The target is an HTH arsR-type domain-containing protein from unclassified candidate division NC10, possibly a single domain of it.

Target sequence: MKDMIRLLDALTNPTRMRLVRLLLREELCVCELVDALRTPQYKVSRHLSRLRNIGLVEARRNGRWMYYGIGRRVGLEGFHQDLLKVIDVHLNGSPEVRKDEIRLSRRLTMRRAGHCVVGKTCC

Starting nanobody, numbered sequentially along the chain: EVQLVESGGGTVQPGGSLRLSCEVSGTIFNYLLSGWDRQAPGKQRELVATINFLGYTKYADSVKGRFAISRDKDKNTVYLEMNNLKPEDTAVYYCDVSSTFFRRAEEYRSWGQGTQVTVSS

A model of the two together, with the target as the first chain:
């Protein structure tokens, strides 16, 4: 029960919900998340740290960039998977999330050889 | 303990189609990422397609529009539908599963022995 409450509590923040929603599709770097969410990097980093602490996301360095993705703990716990499936389905039509996804899709076209690059407002 | 068995390979003419299957057995885990790689003789192993636990897919540019990855959770099986096959698609195709979203996290991947696909006239 404690782990379920911590997971739900972490998702009661709009910015963290939007971060998780974007990460459901693929691994992303901080700069891509900053540009997609139009949120300052220090705030994005703080929210990602909160999500890492509960095991919902993980980080992995690849070259000069830190990439974030859905954490391995999600694969081990059915509740985490079920909750993310519900979030994926029910946020699909949200206007705010659609704007985030449009900005993210455009930002991802800037990648070189599949790797993150410096964005307009990040770094 | 995890076993992956690829099947459905064979020889076809250019323009032909094949459907590869990968049955996953052993300890039941909910894998976050599943996929297919291929390796042609004398070449490096390359990614073909992935599908995550939510159904989001990614494809190599060389196969986009021709190949389709899917999975059947009830049968613990991952499929690769290959259409409009070309001689350059000739390779051994390997199925893999991963407990992480990171494609390059080799330490968390399991894969099978492969199935041969040959496209020749």
């Amino acid at each position: 029960m404690k782990d379920m409450i911590r997971l739900l509590d972490a998702l009661t923040n709009p910015t963290r919900m939007r971060l998780v929603r974007l990460l459901l599709r693929e691994e992303l770097c901080v700069c891509e998340l900053v540009d997609a969410l139009r949120t300052p990097q220090y705030k994005v980093s703080r929210h990602l740290s909160r999500l890492r602490n509960i095991g919902l996301v993980e980080a992995r360095r690849n070259g000069r960039w830190m990439y974030y993705g859905i954490g391995r703990r999600v694969g081990l716990e059915g509740f985490h998977q079920d909750l993310l499936k519900v979030i994926d389905v029910h946020l699909n039509g949200s206007p705010e999330v659609r704007k985030d996804e449009i900005r993210l899709s455009r930002r991802l076209t800037m990648r070189r050889a599949g790797h993150c690059v410096v964005g307009k407002t990040c770094c | 303990e995890v076993q992956l068995v690829e099947s459905g390979g064979g020889t076809v003419q250019p323009g032909g189609s094949l459907r590869l299957s990968c049955e996953v057995s052993g300890t039941i885990f909910n894998y976050l990422l599943s996929g297919w790689d291929r390796q042609a003789p004398g070449k490096q192993r390359e990614l073909v397609a992935t599908i995550n636990f939510l159904g989001y897919t990614k494809y190599a540019d060389s196969v986009k529009g021709r190949f389709a990855i899917s999975r059947d959770k009830d049968k613990n099986t991952v499929y690769l539908e290959m259409n409009n096959l070309k001689p350059e698609d000739t390779a051994v195709y390997y199925c893999d599963v991963s407990s992480t979203f990171f494609r390059r996290a080799e330490e968390y991947r399991s894969w099978g022995q492969g199935t041969q696909v040959t496209v020749s006239s």

All structures and effects on binding described here are computed predictions, not measurements.

## Step 1: Y56R

Y56R, in the binder's CDR2, gives a predicted loss. Tyr56 lies against the target's Arg25 and Asp88 and hydrogen-bonds to Asp88. Arginine keeps only the Arg25 contact, placing positive charge beside positive charge. Repulsion and the missing ring are plausible causes, and the starting design stays.

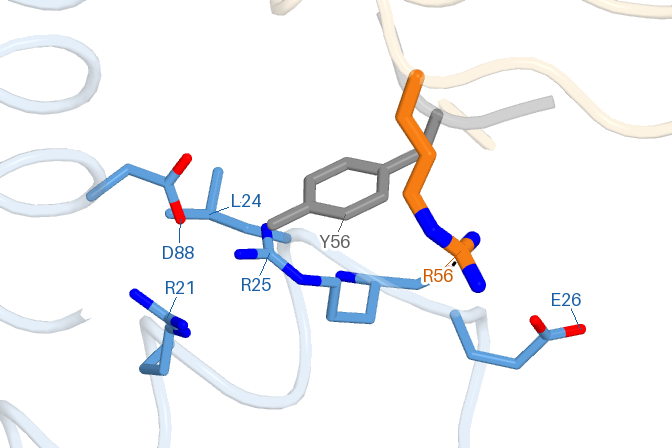
Y56R near target Arg25 and Asp88, with the old side chain gray, the new one orange and target residues blue. In every panel, a dashed line is a polar contact in that particular model; some don't hold up in repeat predictions, and the text doesn't count them.

## Step 2: N52F and A105P

With N52F in CDR2 and A105P in CDR3, the binder is less likely to bind, by the model. Asn52 hydrogen-bonds to the backbone of target Leu24, whereas phenylalanine, lacking a polar group, only grazes Arg25. Pro105 gives up a faint contact with target Arg60, and the binder's Tyr108 lets go of Arg72. Either edit could be responsible, and neither is kept.

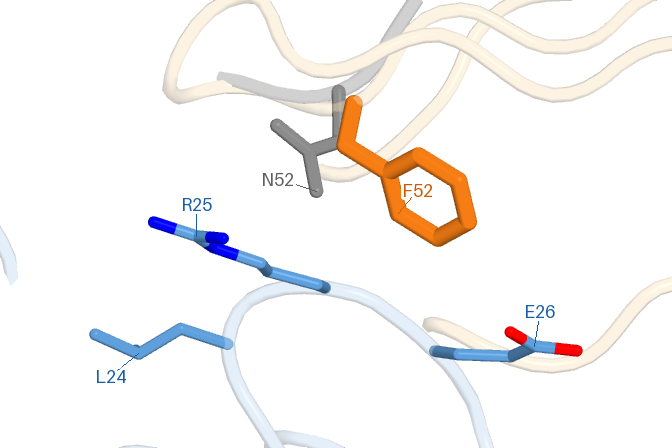
N52F beside target Leu24, Arg25 and Glu26.

## Step 3: R103W

R103W, in CDR3, leaves predicted binding about the same. The binder's Arg103 has no lasting partner, and tryptophan only brushes target Glu27, so the large ring probably finds little surface to cover. The binder's Asn30 also loses touch with target Gln81, without evident cost. Arg103 stays.

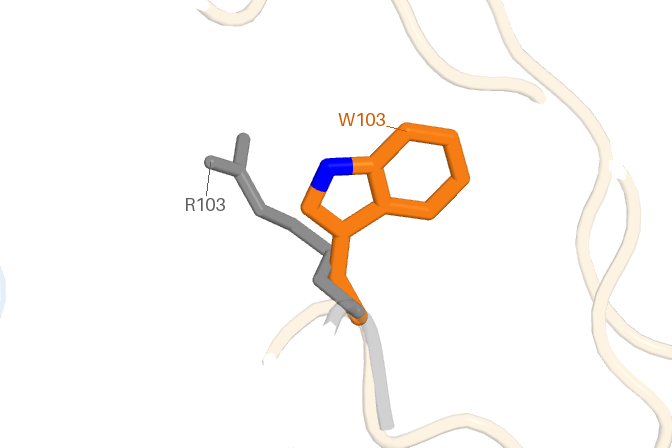
R103W, with no target residue close enough to be drawn.

## Step 4: L32I and F101L

A predicted loss follows from L32I in CDR1 and F101L in CDR3. Leu32 rests on target Val74 and Gly75, and Phe101 on Leu24 and Ile70, a largely nonpolar surface. The model cannot place the edited binder reliably, so its contacts are unknown. Both replacements are hydrophobic, which suggests that shape matters for at least one position. Both are dropped.

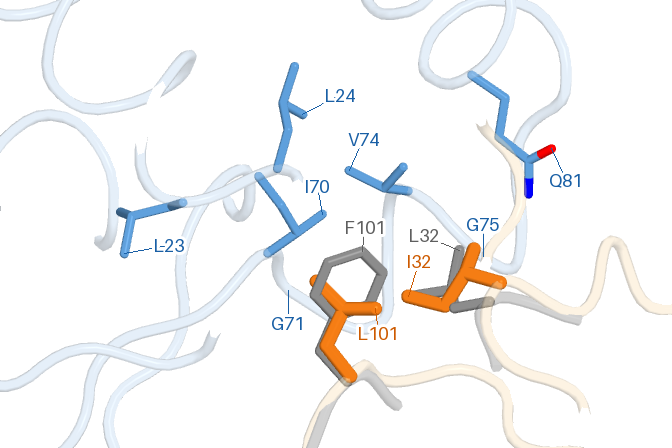
L32I and F101L near target Leu24, Ile70, Val74 and Gly75.

## Step 5: Y56N and K58T

The CDR2 pair Y56N and K58T brings a large predicted loss. Previously, Tyr56 covers target Arg25 and bonds to Asp88, while Lys58 forms a salt bridge with Glu26. The shorter replacements remove a ring and a charge together, plausibly weakening this part of the interface. With no trustworthy pose to inspect, that remains an inference. The starting design stands.

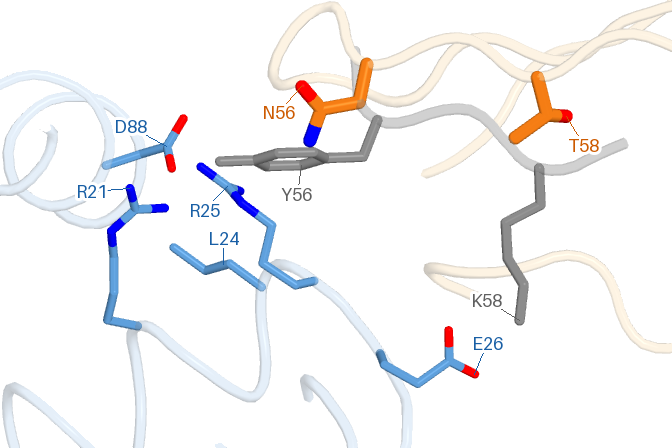
Y56N and K58T near target Arg25, Glu26 and Asp88.

## Step 6: L54V

L54V, in CDR2, yields a predicted gain. Leu54 touches target Leu24, Lys85 and Asp88; valine keeps Leu24 and Lys85 but withdraws from the acid. The binder's Phe53 now reaches Leu24, and its Asn30 meets Gly75. A smaller side chain may let the loop settle closer while keeping nonpolar atoms off a carboxylate. This becomes the best design so far.

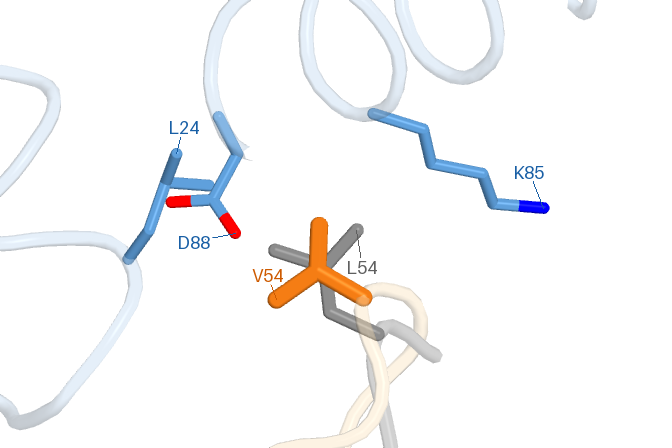
L54V among target Leu24, Lys85 and Asp88.

## Step 7: F53V and S99G

Combining F53V in CDR2 with S99G in CDR3 makes binding less likely, by the model. Phe53 spans target Leu24, Val74, Gln81, Leu84 and Lys85, but valine reaches only Gln81. Binder position 99 skims Arg72 either way. Reduced nonpolar contact could matter, as could a CDR3 loosened by glycine, and this step cannot separate them. Neither edit carries forward.

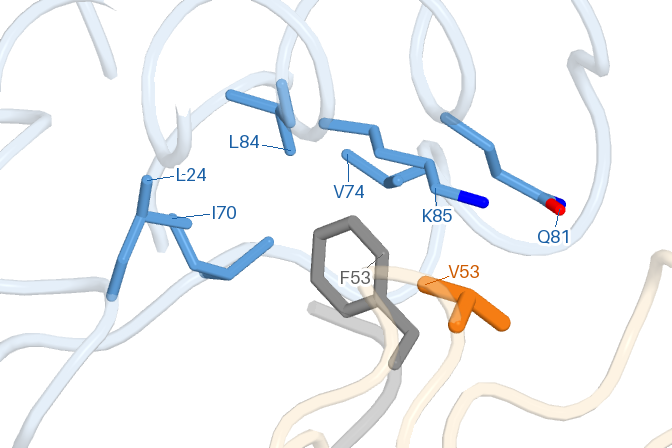
F53V facing target Leu24, Val74, Gln81, Leu84 and Lys85.

## Step 8: Y56I and E107P

Y56I, together with E107P in CDR3, produces a predicted loss. Isoleucine still meets target Arg25 but gives up tyrosine's contacts with Leu24 and Asp88. Proline removes Glu107's salt bridge to target Arg60, and the binder's Arg104 ends up near that same positive residue. The poorer charge pairing may contribute. Both edits are discarded.

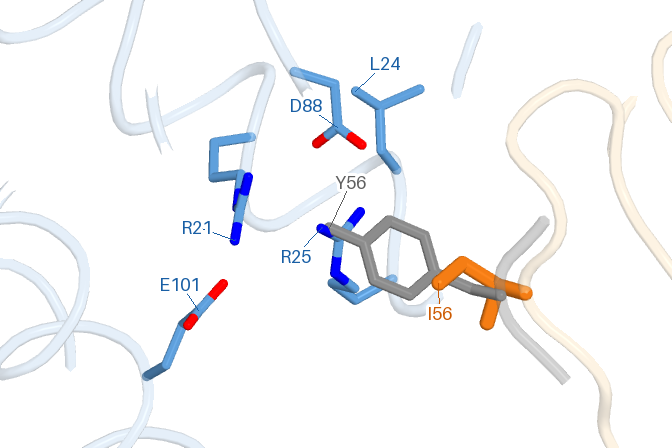
Y56I near target Leu24, Arg25 and Asp88.

## Step 9: T57E and R104S

The binder is more likely to bind, by the model, with T57E in CDR2 and R104S in CDR3. Position 57 makes no consistent contact before or after. Arg104 hovers at the edge of target Arg60, Asn62 and His115, whereas serine hydrogen-bonds to Arg60 and sits against Asn62. A small, neutral partner seems to suit Arg60, although Glu57 could also help through overall charge. Both edits join the best design so far.

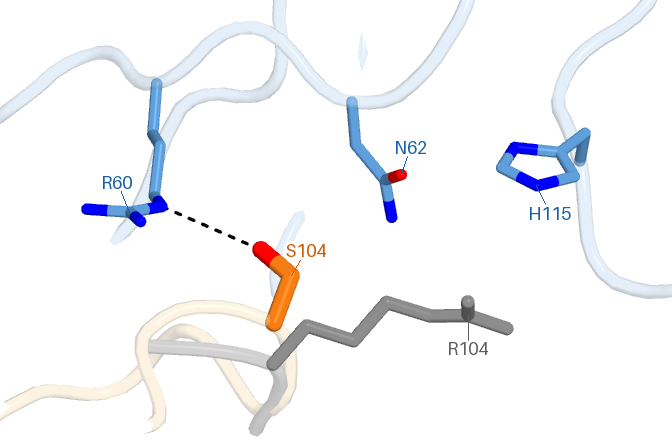
R104S near target Arg60, Asn62 and His115.

## Step 10: N30Q and F102Y

N30Q in CDR1 and F102Y in CDR3 cause a large predicted loss. Gln30 sits more firmly against target Gly75 and Gln81 than asparagine does. Phe102 lies across Glu27 and the target's strand residues Glu58, Ala59, Arg60, Tyr67, Tyr68 and Gly69. Tyrosine leaves most of these and hydrogen-bonds to the backbones of Leu23 and Ile70. Its hydroxyl may not fit the original site, though the edit is not tested alone. The pair is set aside.

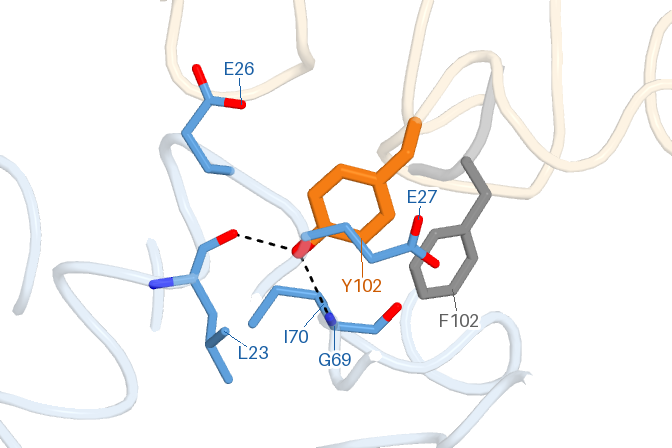
F102Y near target Leu23, Glu26, Glu27, Gly69 and Ile70, with the old binder laid onto the new pose.

## Step 11: V54K and S104Y

With V54K and S104Y, binding is much less likely, by the model. Lys54 keeps valine's contact with target Leu24 and adds a salt bridge to Asp88. Tyr104 leans on Arg60 and Asn62 but lacks serine's hydrogen bond. The binder shifts, and its Phe53 leaves target Gln81. Extra bulk at either position may force that movement, and the new salt bridge does not compensate. Val54 and Ser104 remain.

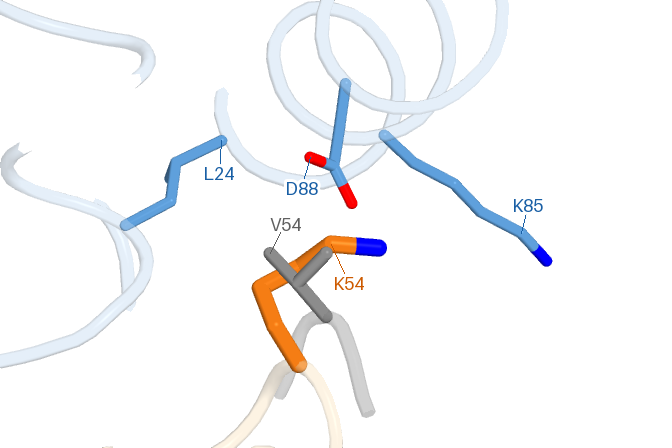
V54K beside target Leu24, Lys85 and Asp88.

## Step 12: E107D

E107D alone leads to a large predicted loss. Glu107 forms a salt bridge with target Arg60, while aspartate, equally charged but one methylene shorter, holds no contact. The backbone hydrogen bond from the binder's Arg103 to target Glu27 also disappears. Reach evidently matters here, and the bridge may help position the whole loop. Glutamate stays.

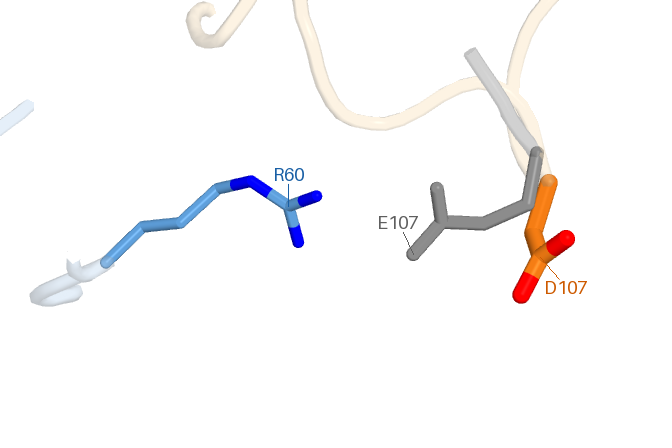
E107D opposite target Arg60.

## Step 13: S99L and T100S

The CDR3 edits S99L and T100S give a predicted gain. Their own contacts hardly change: position 99 still grazes target Arg72, and position 100 still rests against it. The binder's neighbouring Phe101, however, adds contacts with target Leu23 and Glu26, so the benefit may come indirectly from loop shape. The best design so far now includes both.

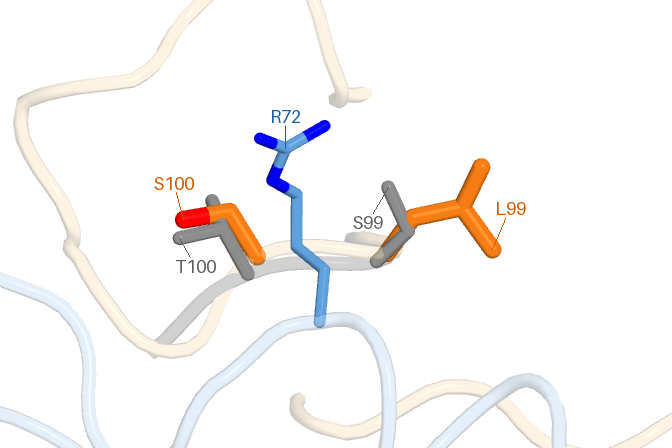
S99L and T100S beside target Arg72.

## Step 14: F53Y, F102S and E107N

Making F53Y, F102S and E107N together results in a large predicted loss. The edits add a hydroxyl where Phe53 meets target Leu24, Ile70, Val74 and Leu84, remove Phe102's ring from the target's strands, and neutralise Arg60's salt-bridge partner. No reliable pose emerges. Each change could hurt, but their shares are unknown, and none is retained.

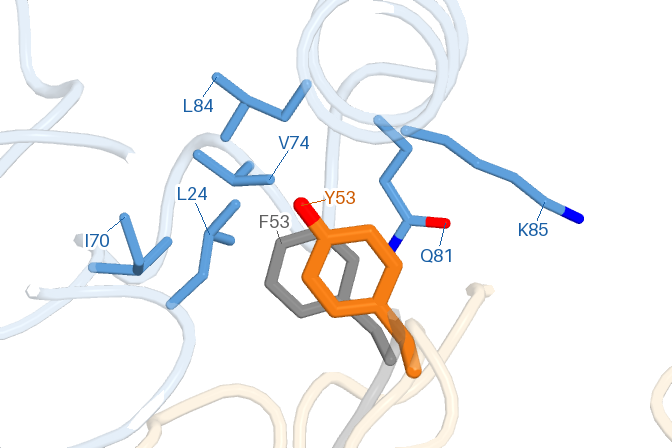
F53Y near target Leu24, Ile70, Val74, Gln81, Leu84 and Lys85.

## Step 15: L99I

L99I brings no appreciable predicted change. Both isomers make only marginal contact with target Arg72, so their branching probably matters little. New contacts elsewhere, from binder Phe29 to target Gln81 and binder Ser104 to target Asn62, offer no clear advantage. Leu99 is kept.

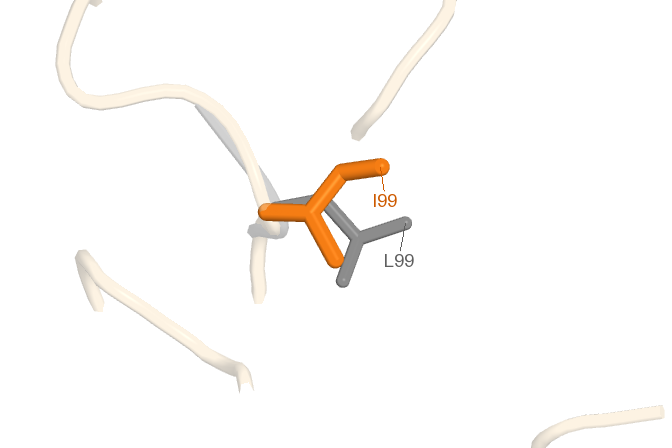
L99I, with no target residue near enough to be drawn.

## Step 16: F53I

After F53I, the binder is about as likely to bind as before, by the model. Isoleucine retains only target Gln81 from phenylalanine's broad footprint. In CDR1, Phe29 gains target Leu76 and Asn30 gains a hydrogen bond to Gln81, while Leu32 loses Val74 and Gly75. The contacts do not readily explain this tolerance, but it cautions against blaming step 7 on the missing ring alone. Phe53 stays.

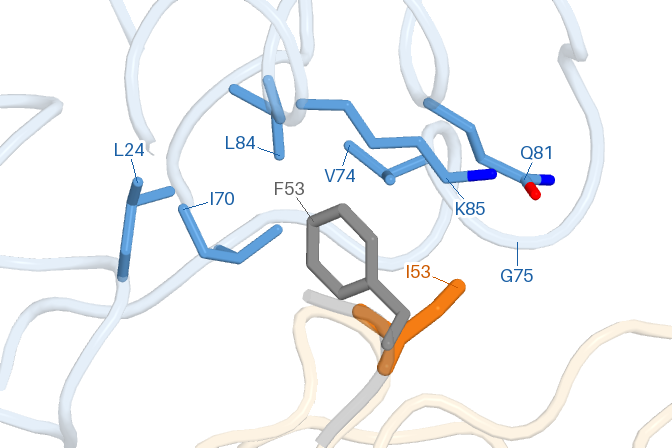
F53I facing target Leu24, Ile70, Val74, Gln81, Leu84 and Lys85.

## Step 17: V54Q and K58H

Predicted binding holds level with V54Q and K58H. Gln54 keeps target Leu24, loses Lys85 and hydrogen-bonds to Asp88. His58 only brushes target Glu26, giving up lysine's salt bridge. The binder's Tyr56 gains a hydrogen bond to Arg21, while its Phe53 leaves Gln81, Leu84 and Lys85. These changes may roughly cancel, and the best design so far is unchanged.

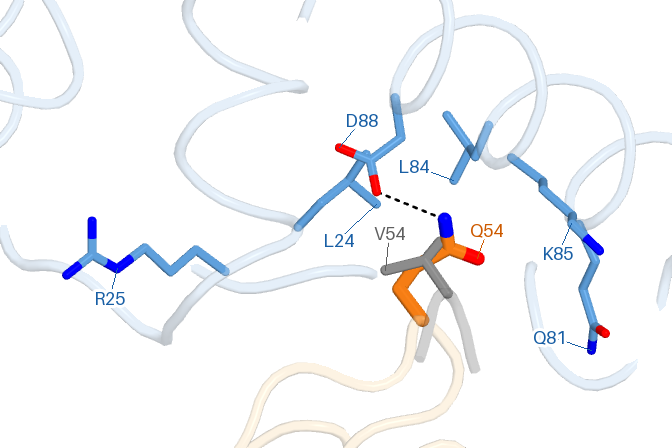
V54Q near target Leu24, Lys85 and Asp88.

## Step 18: F29N, N30T and Y56F

F29N and N30T in CDR1, with Y56F in CDR2, deliver a predicted gain. Phe29 has no stable contact, whereas Asn29 makes a backbone hydrogen bond to target Gln81. Thr30 gives up Asn30's backbone bond to that residue and only skims Gly75. Phe56 rests on Arg25 as tyrosine does, and tyrosine's bond to Asp88 is already absent, so the hydroxyl appears dispensable. The binder's Leu32 also gains target Ile70, and its Lys58 bonds to Arg25's backbone. No single edit can take the credit, and all three are kept.

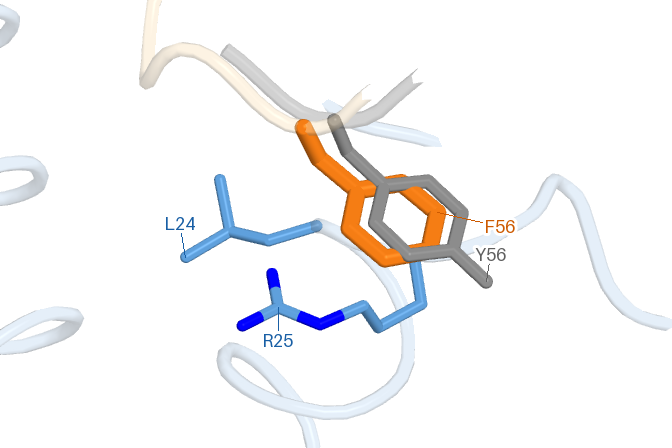
Y56F beside target Leu24 and Arg25.

## The final design

The best design overall carries F29N, N30T, L54V, Y56F, T57E, S99L, T100S and R104S. It is far more likely to bind than the start, by the model, and its interface is predicted with confidence.

Final sequence: EVQLVESGGGTVQPGGSLRLSCEVSGTINTYLLSGWDRQAPGKQRELVATINFVGFEKYADSVKGRFAISRDKDKNTVYLEMNNLKPEDTAVYYCDVSLSFFRSAEEYRSWGQGTQVTVSS

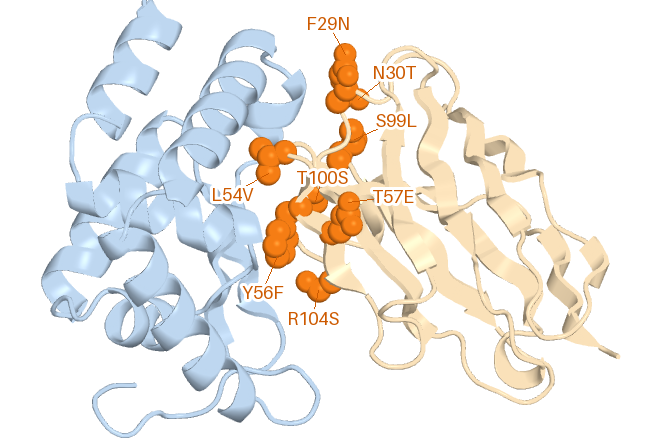
The whole final complex, with the target pale blue, the binder pale orange and side chains that differ from the start as orange spheres.

## What this target wants

The predictions favor a nonpolar centre, with the binder's Leu32, Phe53, Val54 and Phe101 covering the target patch of Leu24, Ile70, Val74 and Leu84. At binder position 54, valine is preferred to leucine, while position 53 tolerates isoleucine. They also favor Phe102 across the target's strands and an aromatic ring at position 56 against Arg25, though much of this evidence comes from combined edits.

Around that centre, target Arg60 is best matched by glutamate at binder position 107 and a small, polar residue at 104. The binder's Asn52 bonds to the backbone of target Leu24, Tyr108 engages Arg72, and Lys58 pairs with Glu26, although that bridge can be traded away.

The clearest things to avoid are shortening Glu107 and placing arginine at 56 beside target Arg25. Replacing Phe102, or enlarging positions 54 and 104 together, also accompanies large predicted losses. An added hydrogen bond or salt bridge is no assurance of a predicted gain when the surrounding fit is disturbed.